Side-chain replacements in an antibody against a viral DUF1566 protein

The target was a DUF1566 domain-containing protein from Dulem virus 29, possibly a single domain of it. Its site combined a helical patch, a short strand and neighbouring loops.

Target sequence: MKLTWIENKGVLIEIDGEIPHKFIVFKRDIEEKKDWWDGKKACEDIFCRMTTSQELSIIYENKEEINKLMTENGGEPLKEDFYWSSSEYSYNSAWSQSFSNGSIYRSYGKSDGNYVRPVLAF

Starting antibody Fv: VH: EVQLVESGGGLVQPGGSLRLSCAASGFTLSDKEMHWVRQAPGKGLEWVAYIYTWILLTSYADSVKGRFTISADTSKNTAYLQMNSLRAEDTAVYYCARDPDGESPDYGIAYWGQGTLVTVSS VL: DIQMTQSPSSLSASVGDRVTITCRASQSIDDALAWYQQKPGKAPKLLIYSADTLESGVPSRFSGSRSGTDFTLTISSLQPEDFATYYCQQSIILPLTFGQGTKVEIK

Co-folded model of the target and the binder:
Amino acid sequence: MKLTWIENKGVLIEIDGEIPHKFIVFKRDIEEKKDWWDGKKACEDIFCRMTTSQELSIIYENKEEINKLMTENGGEPLKEDFYWSSSEYSYNSAWSQSFSNGSIYRSYGKSDGNYVRPVLAF
Amino acid sequence: EVQLVESGGGLVQPGGSLRLSCAASGFTLSDKEMHWVRQAPGKGLEWVAYIYTWILLTSYADSVKGRFTISADTSKNTAYLQMNSLRAEDTAVYYCARDPDGESPDYGIAYWGQGTLVTVSS
Amino acid sequence: DIQMTQSPSSLSASVGDRVTITCRASQSIDDALAWYQQKPGKAPKLLIYSADTLESGVPSRFSGSRSGTDFTLTISSLQPEDFATYYCQQSIILPLTFGQGTKVEIK
């Protein structure tokens, strides 16, 4: 796995394997906590998307290195709080993950507020 | 009828490895939430590992993180628990389990196998 | 991790008694609480999910309730087949966690 700062965008994550995967963790959160629908729209408005729950877990596992790159390059570190994923559990709930301890809330109510870190996919 | 059949338990020395299998029937292992739950002799239930096979999201108890790996092979309709660096405290009956199909994680673990005994002793 | 504190650890009761077992979550889990029954040598059996909803085929003498982070399993009139160990479990936040169990024994 390779992590690279991309000027004006954020941290590129490259995952080698049988199926290579790469995405850019955007340089900042969407301003303030959002409900799930507003968070999803806010990402789309800047030509990004919300992370999948799998991508969110990958970001969490590498948060120390990502936050170091963010801080060194003028990006915003990930916060010690819950982040939304695009992965829906039901019509009214989606997966979220705490970046304080990695706990995964499988059915967080979409009407409640969480932070959103957009990603750019290729 | 949903059935889960564990196999692969046995006697192993400390530091050894063992792979447990969970053969599923009555459903396909493609979009299921699967668990391993263990119970030491005379003790309570302890959740060990989880996989959501749709997105290949995994989660582990702290006591096994870095040593155990849950996986699934949909072509064989079988889930696995690879256990490495085994310790005496890993001695337990290991149950394979599945959440029901549904929209809510509030629904507990409805389907359980019969269990397979793992004994870690010199 | 969310701790599930279950009490009592054991109790003795007679057939026909009302039995109450409690479980406290260390933080909010909404209604995401399941109760299981386990008999010796058997896998656990789901009794109640979503704090108060009976699983299909579970007798109506079993009930669950919630007050904040305190959850209660009640058996209104204990039957011979109800002597077992009971576990609570929070089912929404990974890692999932169980209470330590309550053994219900014949008096």

The site comprised Ser53, Gln54, Ser57 and Glu61 in helix, Gly102, Ser103, Ile104 and Tyr105 in strand, and Tyr89, Ser90, Trp95, Arg106 and Ser107 in loops. Target residues carry no prefix here, while H: and L: mark the antibody's heavy and light chains, each numbered sequentially.

Nothing was measured at the bench, and every structure and every effect came from computational prediction. Each mutant was made from, and compared with, the parent sequence, meaning the best design up to that point. The starting antibody could not be placed on the target with confidence.

With H:p.Glu33Ser, in CDR-H1, computed binding went down. The replacement exchanged a negatively charged side chain for a short, neutral one. Neither version had a dependable pose, so no contact could explain the drop, and the glutamate stayed.

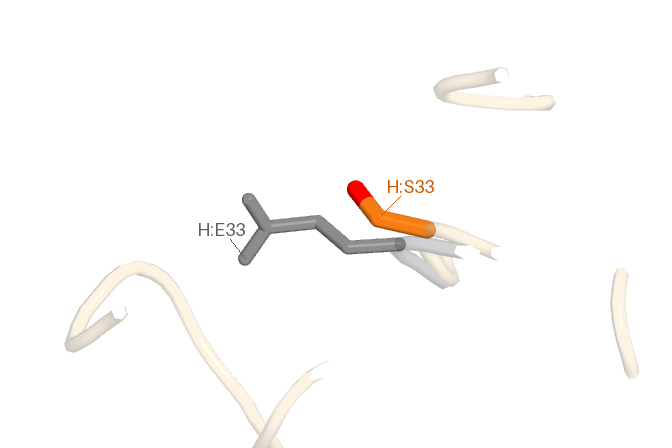
H:p.Glu33Ser, with the old binder laid onto the new pose, the old side chain gray and the new one orange; target residues, blue in these close-ups, are too distant to appear. Here and below, any dashes link polar atoms that lie close in one sampled model; the text counts only contacts that most of the models share.

H:p.Tyr107Phe, in CDR-H3, sent computed binding up and became the parent sequence. The antibody now had a credible pose, although the phenylalanine made no consistent contact with the target. Losing the hydroxyl may have helped the loop settle, but the contacts did not show how.

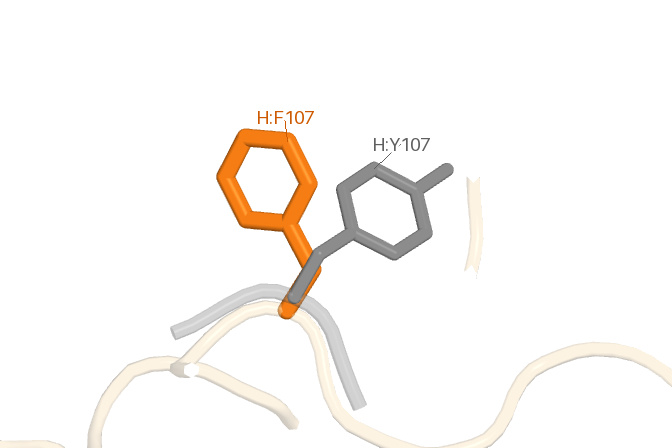
H:p.Tyr107Phe, with no target residue near enough to be drawn.

Computed binding held level with H:p.Asp99Glu, also in CDR-H3. The aspartate formed a salt bridge with the target's Arg106, and the glutamate, one methylene longer, did the same. Either acid apparently could reach the positive charge, and the parent sequence was retained.

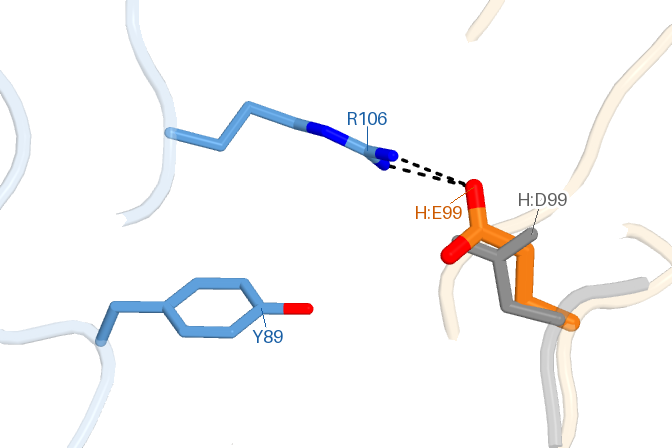
H:p.Asp99Glu beside target Tyr89 and Arg106.

Further along that loop, H:p.Ser104Thr brought computed binding down and was discarded. The serine had only grazed Tyr89, yet with threonine the pose became uncertain. Threonine branches close to the backbone, and its extra methyl may have crowded the loop or restricted its shape.

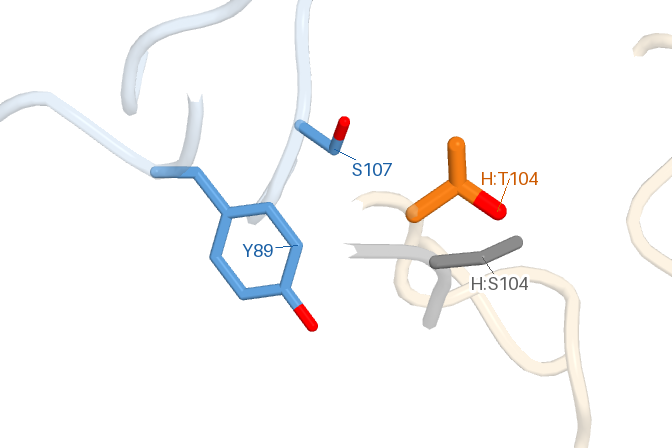
H:p.Ser104Thr near target Tyr89 and Ser107.

The next mutant combined H:p.Gly108Leu in CDR-H3 with L:p.Ile92Leu in CDR-L3, and computed binding went up. H:Gly108 had made no lasting contact, whereas the leucine brushed Arg106. L:Leu92 lay against Tyr105 as the isoleucine had, but without its backbone hydrogen bond to Arg106.

Other contacts shifted too. H:Glu33 gave up its packing and hydrogen bond with Tyr89 and packed against Trp95 and Arg106, H:Leu56 met Gln54, and H:Tyr50 left Arg106. This suggested a modest reseating of the antibody, for which neither replacement could be credited alone. Both entered the parent sequence.

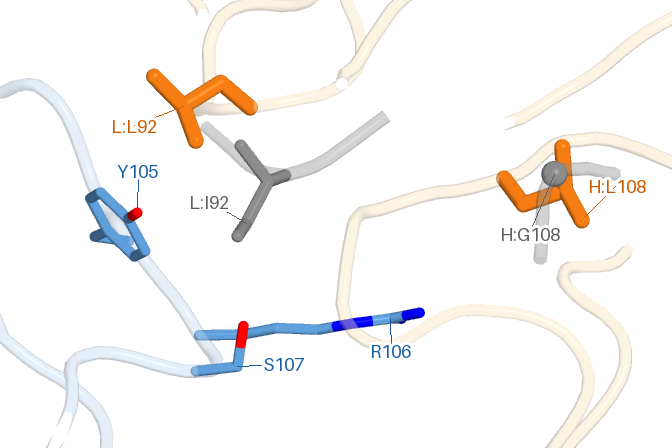
L:p.Ile92Leu and H:p.Gly108Leu with target Tyr105, Arg106 and Ser107.

When H:p.Glu33Ser was paired with H:p.Pro105Ser in CDR-H3, computed binding went sharply down. In the parent sequence, H:Glu33 rested against Trp95 and Arg106 and formed a second salt bridge to that arginine, while the backbone of H:Pro105 hydrogen-bonded to it. The mutant had no reliable pose and was dropped. Removing a charge and loosening a proline-stiffened loop could both have mattered, though only the Glu33 replacement had been unfavorable on its own, in an earlier background.

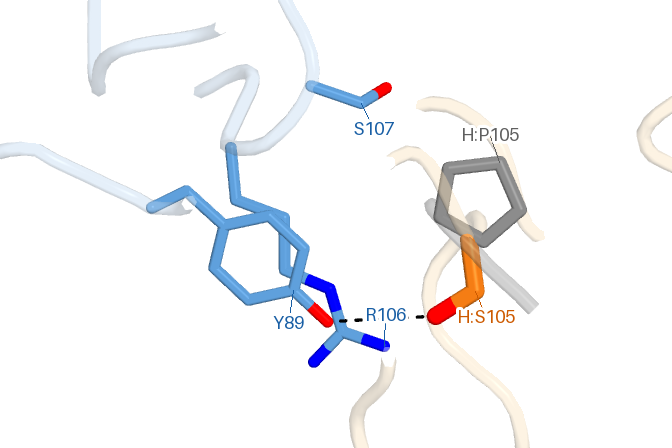
H:p.Pro105Ser near target Tyr89, Arg106 and Ser107.

H:p.Ser59Phe in CDR-H2, together with H:p.Asp99Leu, also drove computed binding far down. H:Ser59 had lightly touched Ile104, and H:Asp99 had paired with Arg106; afterwards the antibody could not be positioned confidently. Leucine resembles aspartate in shape but cannot form a salt bridge, and phenylalanine may have been too bulky near Ile104. Their effects could not be separated, and neither was kept.

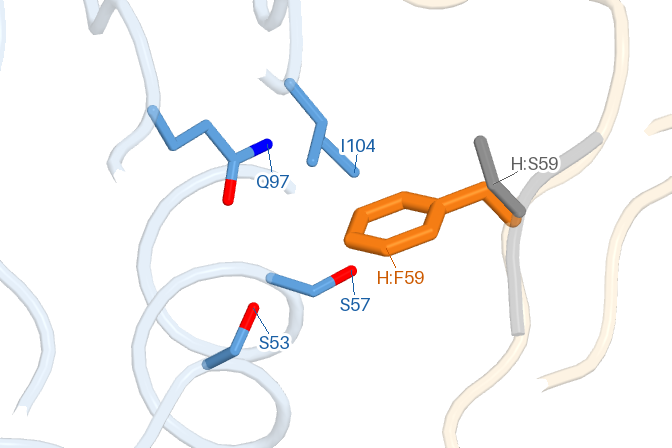
H:p.Ser59Phe, with the mutant laid onto the earlier pose, near target Ser53, Ser57, Gln97 and Ile104.

Computed binding went down with H:p.Asp99Tyr, which was rejected. The salt bridge to Arg106 gave way to an uncertain pose. Aromatic rings can stack against arginine, but here a large neutral ring seemed a poor substitute for a carboxylate.

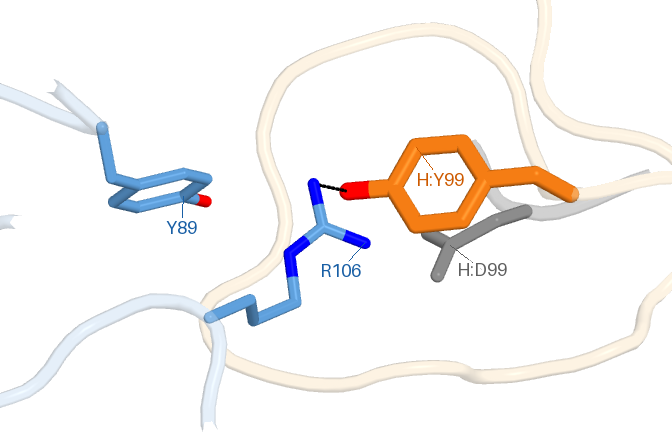
H:p.Asp99Tyr beside target Tyr89 and Arg106.

In CDR-L3, L:p.Ile93Met moved computed binding up and was carried forward. The isoleucine had packed along Ser103, Ile104 and Tyr105, while methionine touched only Ser103 and Tyr105. Added contact therefore did not account for the gain. An unbranched side chain may simply have fitted more easily beside the strand.

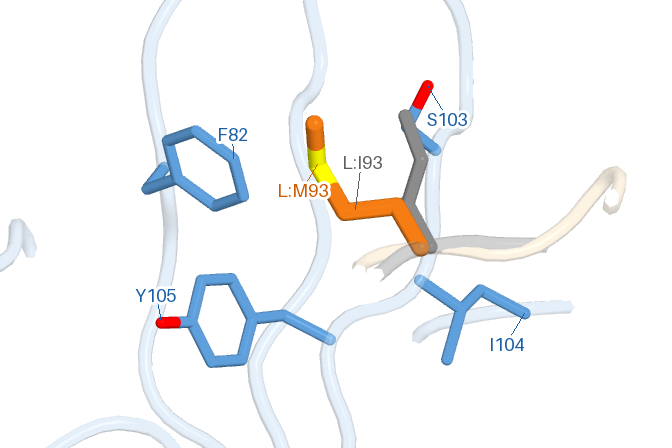
L:p.Ile93Met with target Phe82, Ser103, Ile104 and Tyr105.

On this new parent sequence, H:p.Asp99Glu left computed binding essentially unchanged. The salt bridge to Arg106 survived, although H:Pro105 lost its backbone hydrogen bond to that residue. Keeping the charge again appeared sufficient to hold the interface, and the aspartate remained.

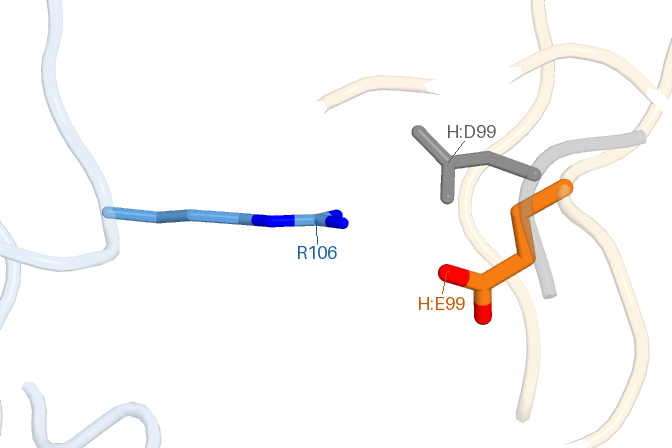
H:p.Asp99Glu facing target Arg106.

Two replacements in CDR-H2, H:p.Tyr52Gly and H:p.Leu57Ile, together took computed binding down. H:Tyr52 had leaned on Trp95, and glycine offered no steady contact in its place. H:Leu57 had touched Trp95 and Ile104, whereas isoleucine touched Trp95 and Ser53. H:Glu33 also came away from Trp95. Poorer coverage of these hydrophobic side chains was a plausible cause, though the blame could not be divided, and the pair was set aside.

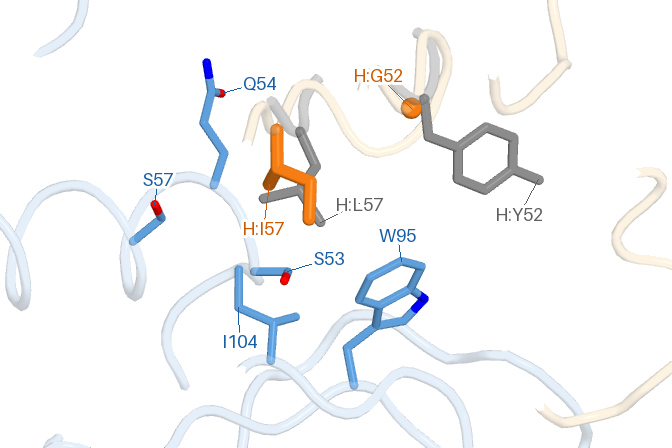
H:p.Leu57Ile and H:p.Tyr52Gly with target Ser53, Gln54, Ser57, Trp95 and Ile104.

With H:p.Tyr50Gly, in the same CDR, computed binding again went down. The tyrosine's packing against Trp95 vanished, as did that of H:Glu33, and Arg106 lost both its salt bridge with H:Asp99 and its hydrogen bond with H:Pro105. New hydrogen bonds, from the H:Leu56 backbone to Gln54 and from H:Ser104 to Arg106, evidently did not compensate. The ring probably supported the surrounding interface, and it was retained.

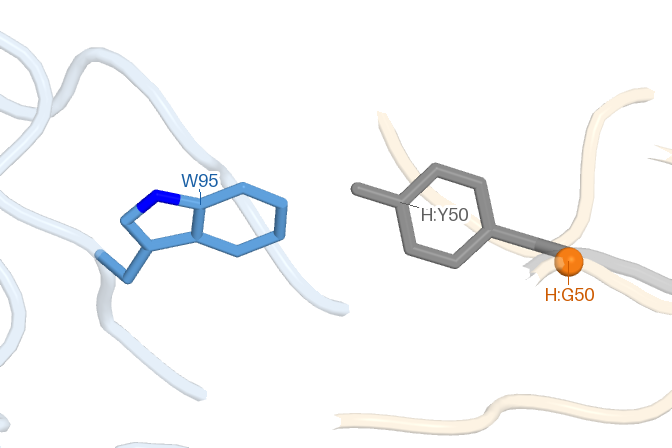
H:p.Tyr50Gly next to target Trp95.

H:p.Asp106Ile, in CDR-H3, pushed computed binding down and was not adopted. Both residues hydrogen-bonded to the target's Arg106 through their backbone, so the losses lay nearby. H:Pro105 no longer made backbone hydrogen bonds to Arg106 and Ser107, and H:Glu33 stopped packing against Arg106. A branched, hydrophobic residue may have distorted the loop, besides removing negative charge near the arginine.

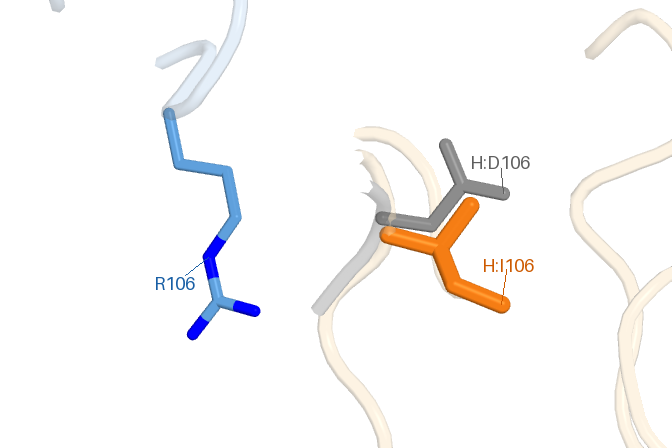
H:p.Asp106Ile beside target Arg106.

Computed binding went up with L:p.Met93Ala, which joined the parent sequence. Methionine had contacted Ser103 and Tyr105, and alanine kept only Tyr105. From isoleucine through methionine to alanine, predicted binding improved as this residue touched less of the strand. Perhaps the position had little room to spare, although the contacts alone did not establish that.

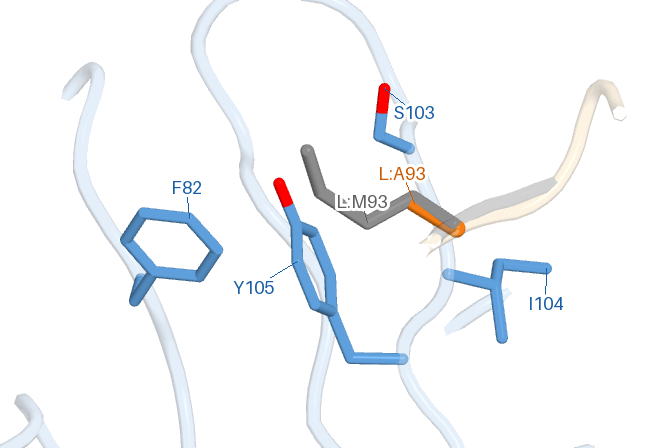
L:p.Met93Ala with target Phe82, Ser103, Ile104 and Tyr105.

H:p.Asp99Gln sent computed binding steeply down and was abandoned. The salt bridge dwindled to a glancing contact with Arg106, and H:Pro105 lost its backbone hydrogen bond there. Glutamine is nearly the same size as glutamate, which had been tolerated, so the comparison pointed to charge as the essential property.

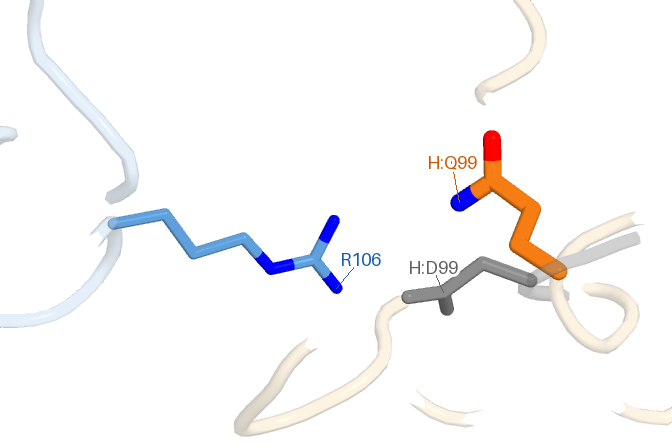
H:p.Asp99Gln facing target Arg106.

H:p.Asp99Glu was then made in the parent sequence carrying L:Ala93, and computed binding went up, so it was kept. The salt bridge to Arg106 persisted, H:Glu103 gained packing against Tyr89, and H:Pro105 against Ser107. Meanwhile H:Tyr50 and H:Tyr52 left Trp95, and H:Glu33 ceased packing against Arg106. The longer acid may have let CDR-H3 sit differently, but since it had twice been neutral, its advantage seemed to depend on the surrounding sequence.

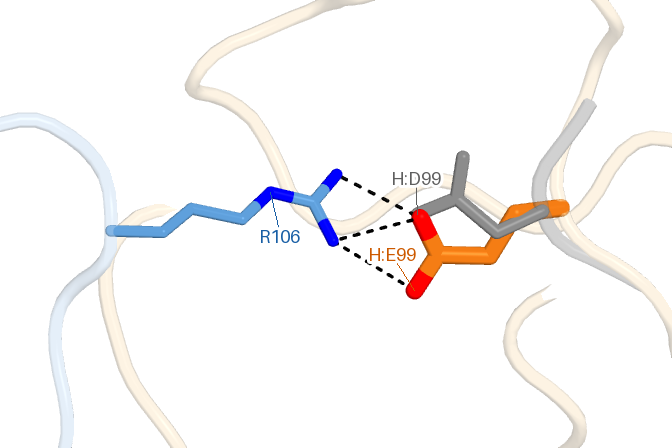
H:p.Asp99Glu alongside target Arg106.

That mutant was the best design overall, with a confidently modelled interface and computed binding far above the start. It carried H:p.Asp99Glu, H:p.Tyr107Phe, H:p.Gly108Leu, L:p.Ile92Leu and L:p.Ile93Ala.

Final antibody Fv: VH: EVQLVESGGGLVQPGGSLRLSCAASGFTLSDKEMHWVRQAPGKGLEWVAYIYTWILLTSYADSVKGRFTISADTSKNTAYLQMNSLRAEDTAVYYCAREPDGESPDFLIAYWGQGTLVTVSS VL: DIQMTQSPSSLSASVGDRVTITCRASQSIDDALAWYQQKPGKAPKLLIYSADTLESGVPSRFSGSRSGTDFTLTISSLQPEDFATYYCQQSLALPLTFGQGTKVEIK

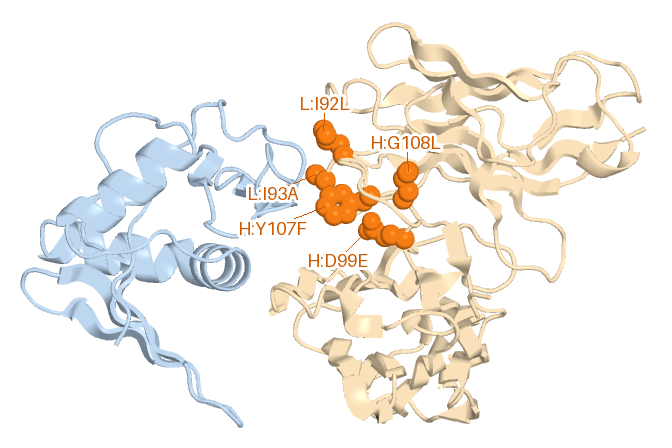
The whole final complex, with the target pale blue, the binder pale orange and side chains that differ from the start as orange spheres.

Above all, the predictions favored surrounding the target's Arg106 with negative charge and backbone hydrogen bonds. H:Glu33 and H:Glu99 supplied the salt bridges, the backbone of H:Ser104, H:Pro105 and H:Asp106 supplied the hydrogen bonds, and H:Phe107 lay against both Arg106 and Trp95. Hydrophobic side chains suited the neighbouring surface, with H:Ile55 and H:Leu57 on Trp95, H:Leu57 and L:Leu94 on Ile104, and L:Leu92 and a small L:Ala93 on Tyr105. L:Leu94 also made a backbone-to-backbone hydrogen bond with Ile104. At the edges, H:Leu56 met Gln54, H:Glu103 met Tyr89, and framework residue H:Lys65 formed a salt bridge with Glu61, though none of these was varied.

The predictions disfavored neutral residues in place of the acids at H:33 and H:99, branched replacements at H:104 and H:106, and bulk at L:93. They also argued against stripping the CDR-H2 tyrosines to glycine, most clearly at H:50, even though those rings no longer packed on Trp95 in the final model.